Biochemist: The target is a peroxiredoxin family protein from Terriglobus aquaticus.

Its sequence is: MPVGSMLPRFALPDSSTGREVHSEDLLSLGPLIISFFRGRWDPYCVTELEMWRDLYPEVRRRRALLIAVSPQTLRQGDFAVQQHELPFPLLRDEHCGVAEQLGIAYGVTAEMDRYYRSILVSLPFINSGRNVMDTAAGDAGRLPLPATFLVAGEGQIRFAEGYADHRVRPEPRDVLALL

The starting minibinder is: MRFKYLSELTEEELERIGEEVVEAIKTDPEAREEFIKWLGRQLGGIIIDDEEDEETLPPEYQEKLQRLRENPEEFFEPDPEWAYPFYRYLKRRR

Structure prediction before any mutation:
Amino acid sequence: MPVGSMLPRFALPDSSTGREVHSEDLLSLGPLIISFFRGRWDPYCVTELEMWRDLYPEVRRRRALLIAVSPQTLRQGDFAVQQHELPFPLLRDEHCGVAEQLGIAYGVTAEMDRYYRSILVSLPFINSGRNVMDTAAGDAGRLPLPATFLVAGEGQIRFAEGYADHRVRPEPRDVLALL
Amino acid sequence: MRFKYLSELTEEELERIGEEVVEAIKTDPEAREEFIKWLGRQLGGIIIDDEEDEETLPPEYQEKLQRLRENPEEFFEPDPEWAYPFYRYLKRRR
């Protein structure tokens, strides 16, 4: 989505509570940072989440909120919240529906799925809860490009950056400085 | 003490970090144990907190984990950037 457009409305479950979180409710509380990430299995994503954790007191001091969004099952998302002590919600974007609306979703090829399995990452297990013991090739689905959005309280996107190269992402401090 | 962000690291710095992480895993039993636990938590929700959890995995997974214990470069060599989050994890524990 281009900067200047309005954030599409969404409702996604919180990984820790299972309850639906509505984008309108978040925006009613002030500016919103949305960090899309691939999963807790991606070391670049983990580093970024921990950077946001460390910066979150400043996000709150500026009267803003942050949410993280990934396709992982609620259980996998809650593991990330607990393991990394995330002070913000991690919402499940099942099948990357919201990421696709924002133009940052891509399909995982069989070749990429084989690579991830070779390093002990089973996307069907992580994102859909399929049995990790099932080693047959499966539908790996979609992943988001790692991306950061800054949305004003009235819903206008003020910053939007995501990159095809999964190693590249906006610096959290640079995004924070825009508040 | 603050770590550089990934965007601030040069390719040479990442190579050195990858080599240091691989060397630590190969030579320091505590770092090796932490690597396996880190893999379980980071890569798929396979929680390998003790020997009993690992023994419940399919044999091919157990063989893969054993191979990675002995040859961590197989995990990091294709993409040395994957070493940096673990490098930071190891350094923060000290």

Structural biologist: All the structures and binding effects we discuss are computed predictions, not measurements.

Biochemist: The first substitution is Y61R, in binder helix 4, where Tyr61 rests against target Leu120. How does it change binding?

Structural biologist: Predicted binding stays about the same, so the starting design remains the running best. Arg61 finds no lasting contact, but the binder shifts and its Glu51 forms a salt bridge with target Arg75, perhaps compensating.

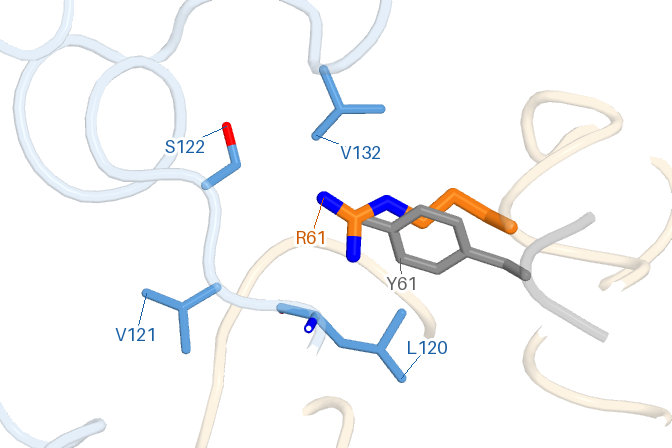
Y61R near target Leu120 and Val132, with the old side chain gray, the new one orange and target residues blue. Each close-up shows one of several predicted models, with close polar atoms joined by dashes; the text counts only contacts that most of the models share.

Biochemist: Next come Q42N and P85F. Gln42, in helix 2, shares a backbone hydrogen bond with target Trp41, while Pro85, in helix 6, grazes target Pro43. What is the net effect?

Structural biologist: A predicted gain in binding, and both carry forward. Asn42 hydrogen-bonds to target Gln83, and Phe85 covers target Pro43 and Val46, although binder Trp82 leaves target Ile119. Burying that nonpolar patch plausibly helps, but this round cannot divide the credit.

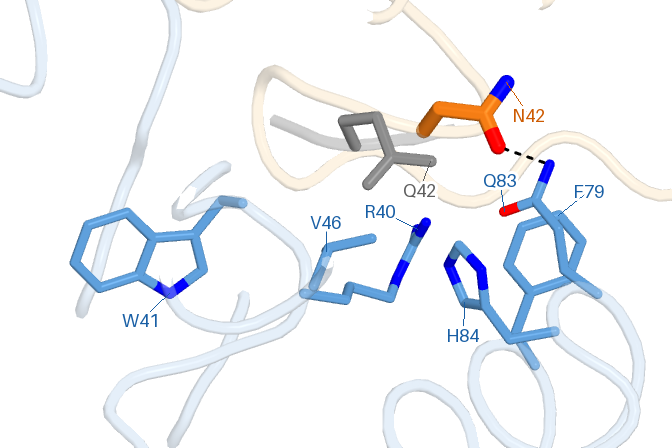
Q42N beside target Trp41 and Gln83.

Biochemist: With R2M and Y61A, loop residue Arg2 has no regular partner to lose, whereas Tyr61 has target Leu120. Is this a worse binder than the running best?

Structural biologist: Yes, it is predicted to bind worse. Neither new residue holds a target contact. Losing the ring against Leu120 is the likely cost, this time without the new salt bridge that accompanies Y61R.

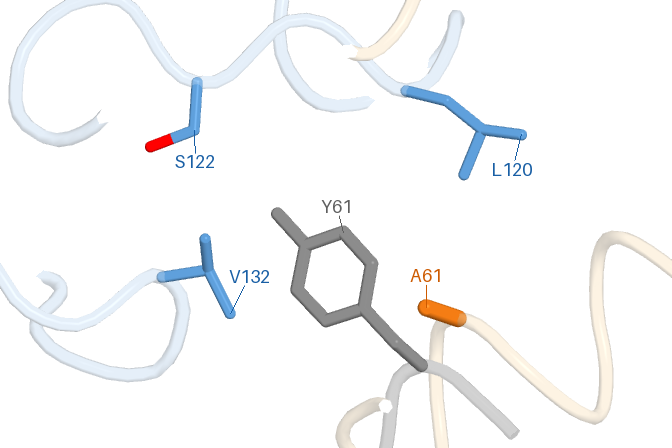
Y61A near target Leu120 and Val132.

Biochemist: Take Y5W, R41Y and L68R. Loop residue Tyr5 lies against target Thr47, Glu50 and Met51 and hydrogen-bonds to Asp54. Binder Arg41 bonds through its backbone to target Arg40, and Leu68, in helix 4, brushes target Leu120. Improvement or regression?

Structural biologist: A large predicted regression. The variant cannot be placed reliably on the target, so contacts cannot tell us which substitution is responsible.

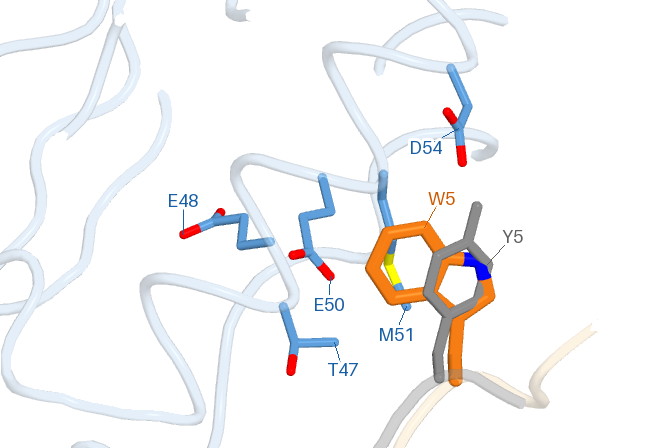
Y5W overlaid on the earlier design's pose, near target Met51 and Asp54.

Biochemist: R41F alone replaces that helix 2 arginine, with its backbone bond to target Arg40. Does it give better affinity?

Structural biologist: Yes, far better predicted affinity, making this the running best. Phe41 keeps the bond and settles against target Arg40, Phe79 and Gln83. An aromatic ring probably suits Phe79 and the hydrocarbon stretches of the other two, and it removes a positive charge beside Arg40.

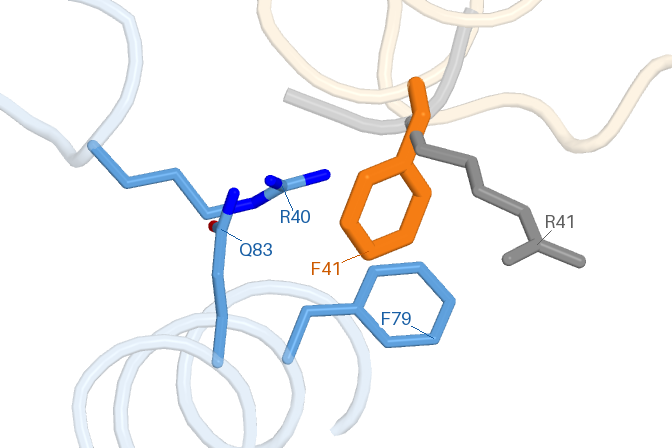
R41F among target Arg40, Phe79 and Gln83.

Biochemist: F41W enlarges the ring in that site, while R88Y replaces a helix 6 arginine salt-bridged to target Glu50. What does the pair do to binding?

Structural biologist: It erodes predicted binding. Trp41 keeps the same partners, but Tyr88 hardly reaches Glu50, and binder Lys64 loses its hydrogen bond to target Ser118. The missing salt bridge is a plausible cause, though the bulkier ring may contribute.

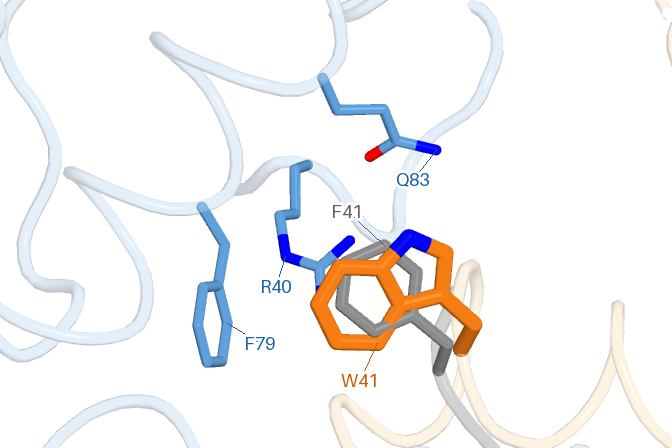
F41W among target Arg40, Phe79 and Gln83.

Biochemist: Now R88Y, at the same salt bridge, comes with L6W. Loop residue Leu6 sits against target Pro43, Tyr44 and Thr47. What is the net result?

Structural biologist: A large loss in modelled binding. Trp6 retains Tyr44 and Thr47 but loses Pro43, Tyr88 has no stable partner, and binder Gly45 no longer bonds to target Gln76. Both R88Y variants suffer, suggesting the charge pair matters, though neither isolates it.

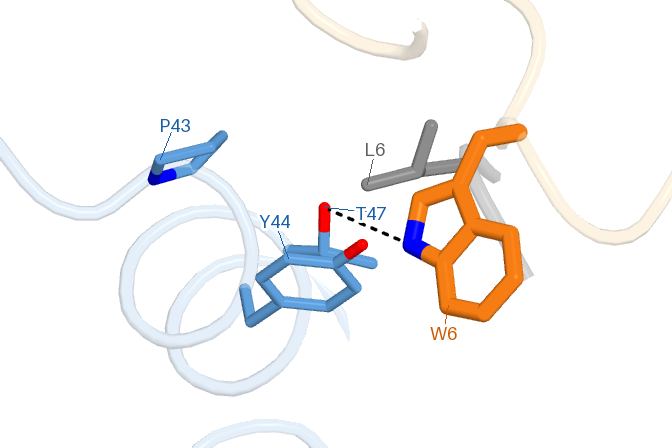
L6W beside target Pro43, Tyr44 and Thr47.

Biochemist: Y5N and L68W replace the tyrosine bonded to target Asp54 and the leucine skimming target Leu120. Does the variant bind worse?

Structural biologist: Yes, far worse in the prediction, with no dependable bound arrangement. Asparagine may be too small to cover the target helix as tyrosine does, but the bulk of Trp68 could also be responsible.

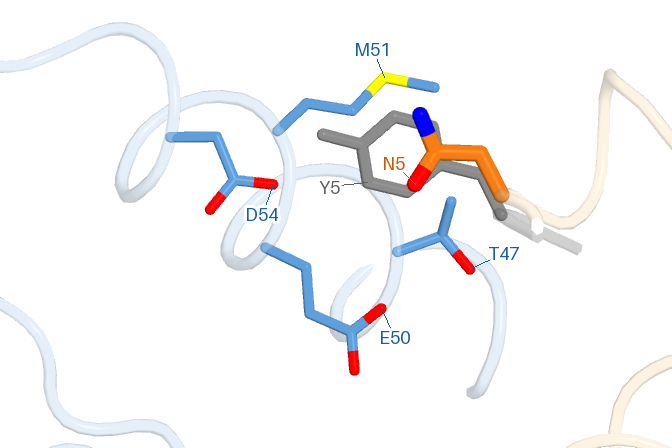
Y5N overlaid on the earlier design's pose, near target Glu50, Met51 and Asp54.

Biochemist: P58E changes a loop proline lying against target Val132 and Met133. Is that an improvement or a regression?

Structural biologist: Neither; predicted binding is on par, and the running best stands. Glu58 keeps only Met133, and binder Lys64 loses its bond to target Ser118. Binder Ile47 now meets target Phe79, which may balance those losses.

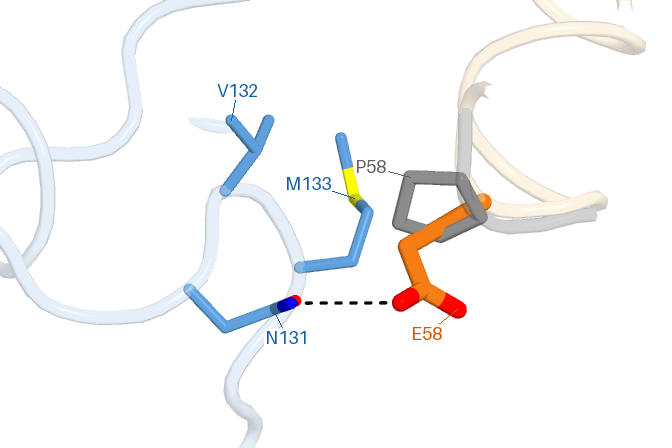
P58E near target Val132 and Met133.

Biochemist: Consider Y5H, F75M and R88L. Tyr5 bonds to target Asp54, Phe75 in helix 5 leans on target Ile119, and Arg88 pairs with target Glu50. Is affinity better?

Structural biologist: No, expected affinity is far poorer, and the binder's placement is uncertain. Disturbing these separate contact points together may remove too much support, but their individual costs are unknown.

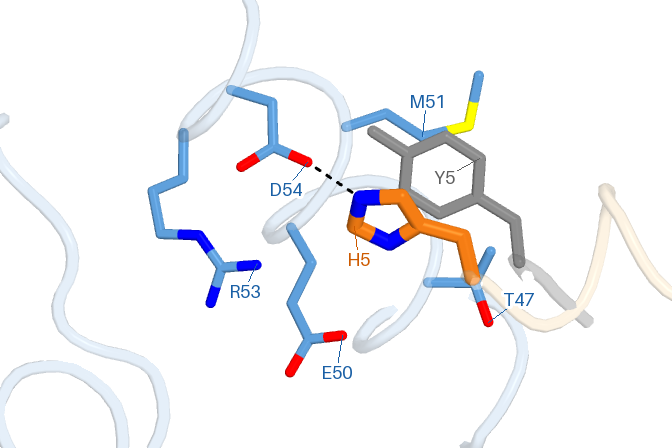
Y5H near target Glu50, Met51 and Asp54.

Biochemist: How do L65Y, F75W and F85K change binding? Leu65, in helix 4, lightly touches target Leu120, Phe75 meets target Ile119, and Phe85 covers target Pro43 and Val46.

Structural biologist: They sharply weaken predicted binding, leaving no trustworthy complex. Lysine's charge seems ill suited to that nonpolar patch, although the larger side chains at 65 and 75 might also crowd their surroundings.

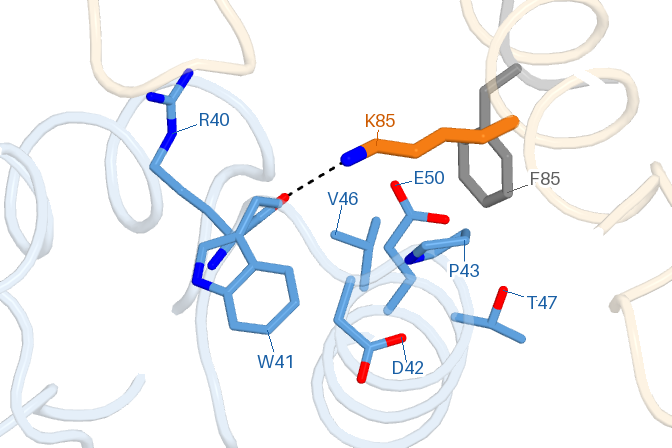
F85K near target Pro43 and Val46.

Biochemist: This round combines G44R, P58A and L65I. Gly44, ending helix 2, grazes target Leu120, Phe125 and Ile126. Binder Pro58 contacts target Val132 and Met133, and binder Leu65 brushes Leu120. What is the net effect?

Structural biologist: A large predicted loss. Arg44 touches Leu120 and bonds through its backbone to target Gln76, Ala58 keeps only Met133, and Ile65 stays peripheral. Binder Phe41 and Tyr61 lose packing against target Arg40 and Val132, respectively, so the new contacts may come at the expense of better ones.

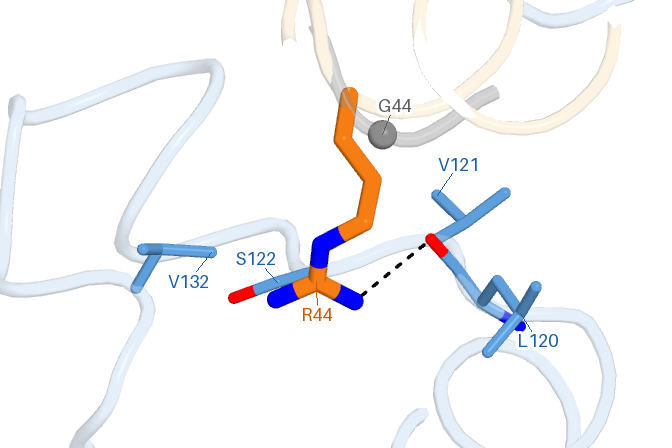
G44R beside target Leu120 and Val121.

Biochemist: Next are Y61E, K64R and F85R. Tyr61 lies against target Leu120 and Val132. Its helix 4 neighbour Lys64 contacts target Ser118 and Leu120, bonding to the serine's backbone. Binder Phe85 covers target Pro43 and Val46. Is binding worse?

Structural biologist: Yes, it is computed to be far worse, and no reliable binding geometry emerges. Putting charges where aromatic rings cover nonpolar surface is the likely problem.

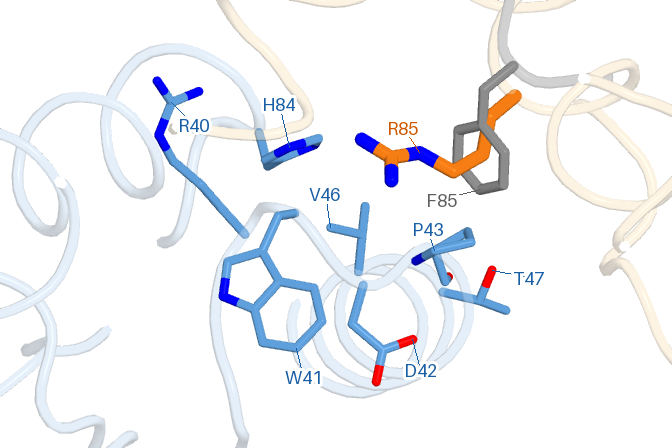
F85R near target Pro43 and Val46.

Biochemist: G45H and P58V both alter loop residues. The Gly45 backbone bonds to target Gln76, and Pro58 meets target Val132 and Met133. Improvement or regression?

Structural biologist: A large predicted regression. His45 touches target Val121 instead of bonding to Gln76, Val58 keeps only Met133, and binder Phe41 loses its packing against target Arg40. Since P58E is tolerated, I suspect the glycine's small size or flexibility matters, though valine is not cleared.

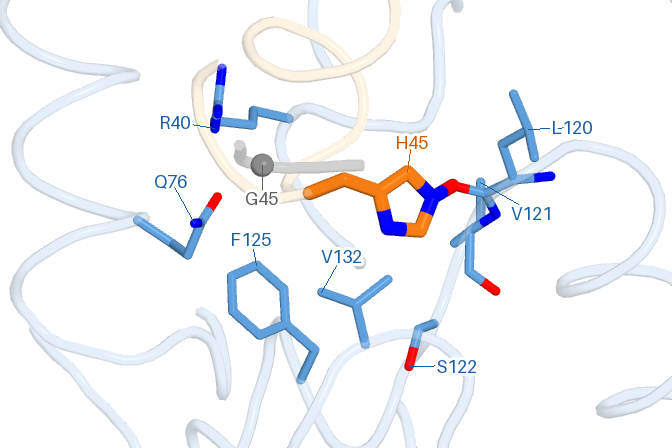
G45H near target Gln76 and Val121.

Biochemist: Do F41L, I46E and E81Y give better affinity? Phe41 nestles among target Arg40, Phe79 and Gln83, and binder loop residue Ile46 touches target Phe125. Glu81, in helix 6, contacts target Pro43 and hydrogen-bonds to Tyr44.

Structural biologist: No, predicted affinity is far poorer, and the binder shifts. Leu41 retains only its backbone bond, while Tyr81 touches Tyr44 without a hydrogen bond. Glu46 gains a salt bridge to target Arg75, apparently too little to repay the lost packing and bonds.

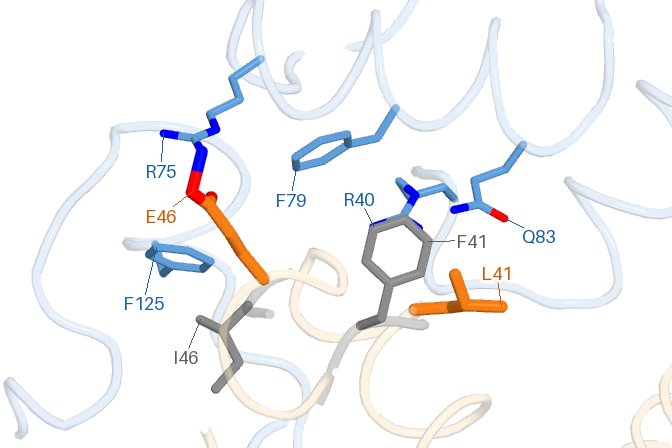
F41L and I46E with target Arg40, Arg75, Phe79 and Phe125.

Biochemist: F85P restores the original proline where Phe85 covers target Pro43 and Val46. How does binding change?

Structural biologist: Predicted binding falls. Pro85 only skims Pro43 and misses Val46. This isolates position 85 and supports the idea that phenylalanine helps by burying that patch. The running best still carries Q42N, P85F and R41F.

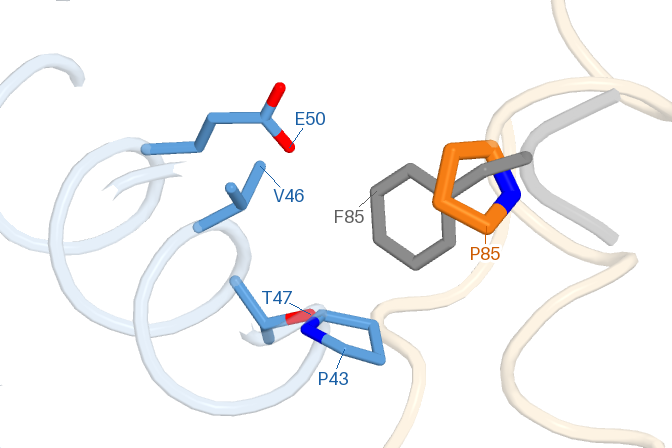
F85P beside target Pro43 and Val46.

Biochemist: What is the net effect of P59K, K64Q and D79N? Pro59, in helix 4, has no persistent contact, Lys64 bonds to the backbone of target Ser118, and binder loop residue Asp79 bonds to target Tyr115.

Structural biologist: A predicted gain, and all three join the running best. Lys59 remains unengaged, Asn79 keeps the Tyr115 bond, and Gln64 bonds to the backbone of target Arg117 while touching Leu120. Binder Ile47 and Leu68 settle against target Phe79 and Leu120, respectively, although binder Pro58 leaves target Val132. A snugger fit may explain the gain, but no single substitution can claim it.

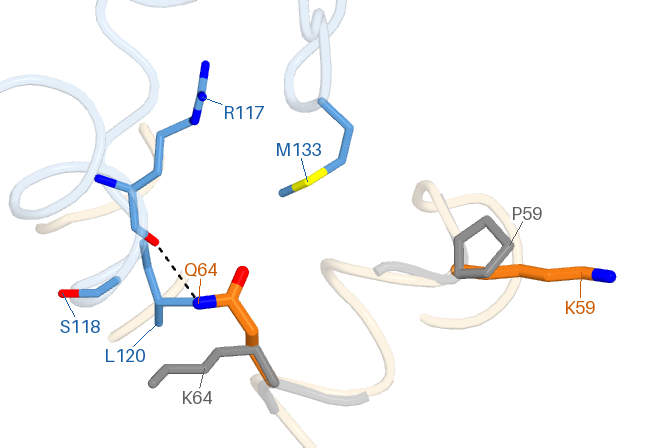
K64Q and P59K with target Arg117, Ser118, Leu120 and Met133.

Biochemist: Now take S7T, G44N and P78K. Loop residue Ser7 grazes target Thr47 and Met51, binder Gly44 skims target Leu120, Phe125 and Ile126, and Pro78, in a binder loop, has no regular partner. Is this a worse binder?

Structural biologist: Yes, it is predicted to bind worse. Thr7 stays marginal, Lys78 reaches target Ile119, and Asn44 hydrogen-bonds to target Gln76, Leu120 and Ser122 while touching Phe125. However, binder Leu39, Gly45 and Ile47 lose contacts. As with G44R, a side chain here may unsettle its neighbours, though neither round isolates it.

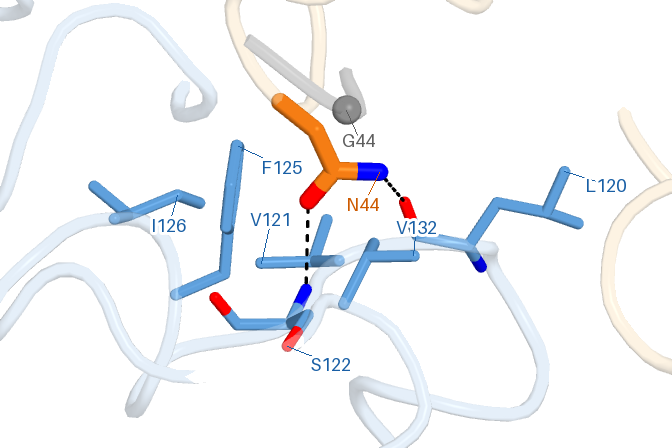
G44N among target Leu120, Ser122 and Phe125.

Biochemist: Which design is best overall?

Structural biologist: The one carrying R41F, Q42N, P59K, K64Q, D79N and P85F. It is predicted to bind far better than the start, with a confidently modelled interface.

Its sequence is: MRFKYLSELTEEELERIGEEVVEAIKTDPEAREEFIKWLGFNLGGIIIDDEEDEETLPKEYQEQLQRLRENPEEFFEPNPEWAYFFYRYLKRRR

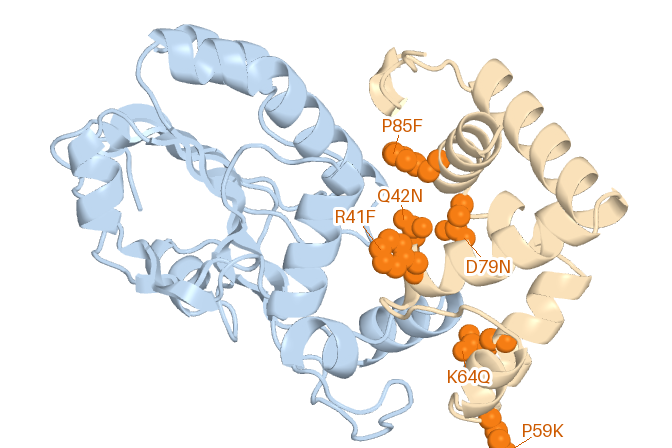
The final complex, with the target pale blue, the binder pale orange and side chains that differ from the start as orange spheres.

Biochemist: What does this target want from a binder?

Structural biologist: The predictions most clearly favor phenylalanine at binder position 41, against target Arg40, Phe79 and Gln83, and at 85, over target Pro43 and Val46. With less direct evidence, they favor aromatic or nonpolar side chains at binder Tyr5, Leu6, Tyr61 and Phe75, covering target Met51, Tyr44, Leu120 and Ile119, respectively.

Around that packing, they favor polar partners: binder Arg88 for target Glu50, Glu81 for Tyr44, and the amides of Asn42, Gln64 and Asn79 for target Gln83, the Arg117 backbone and Tyr115. They lean against replacing binder Gly44 or Gly45, putting a charge at 85, or giving up Tyr5 or Arg88, though those warnings all come from combined substitutions. Extra hydrogen bonds or salt bridges bring no assured predicted gain when existing packing is lost to make them.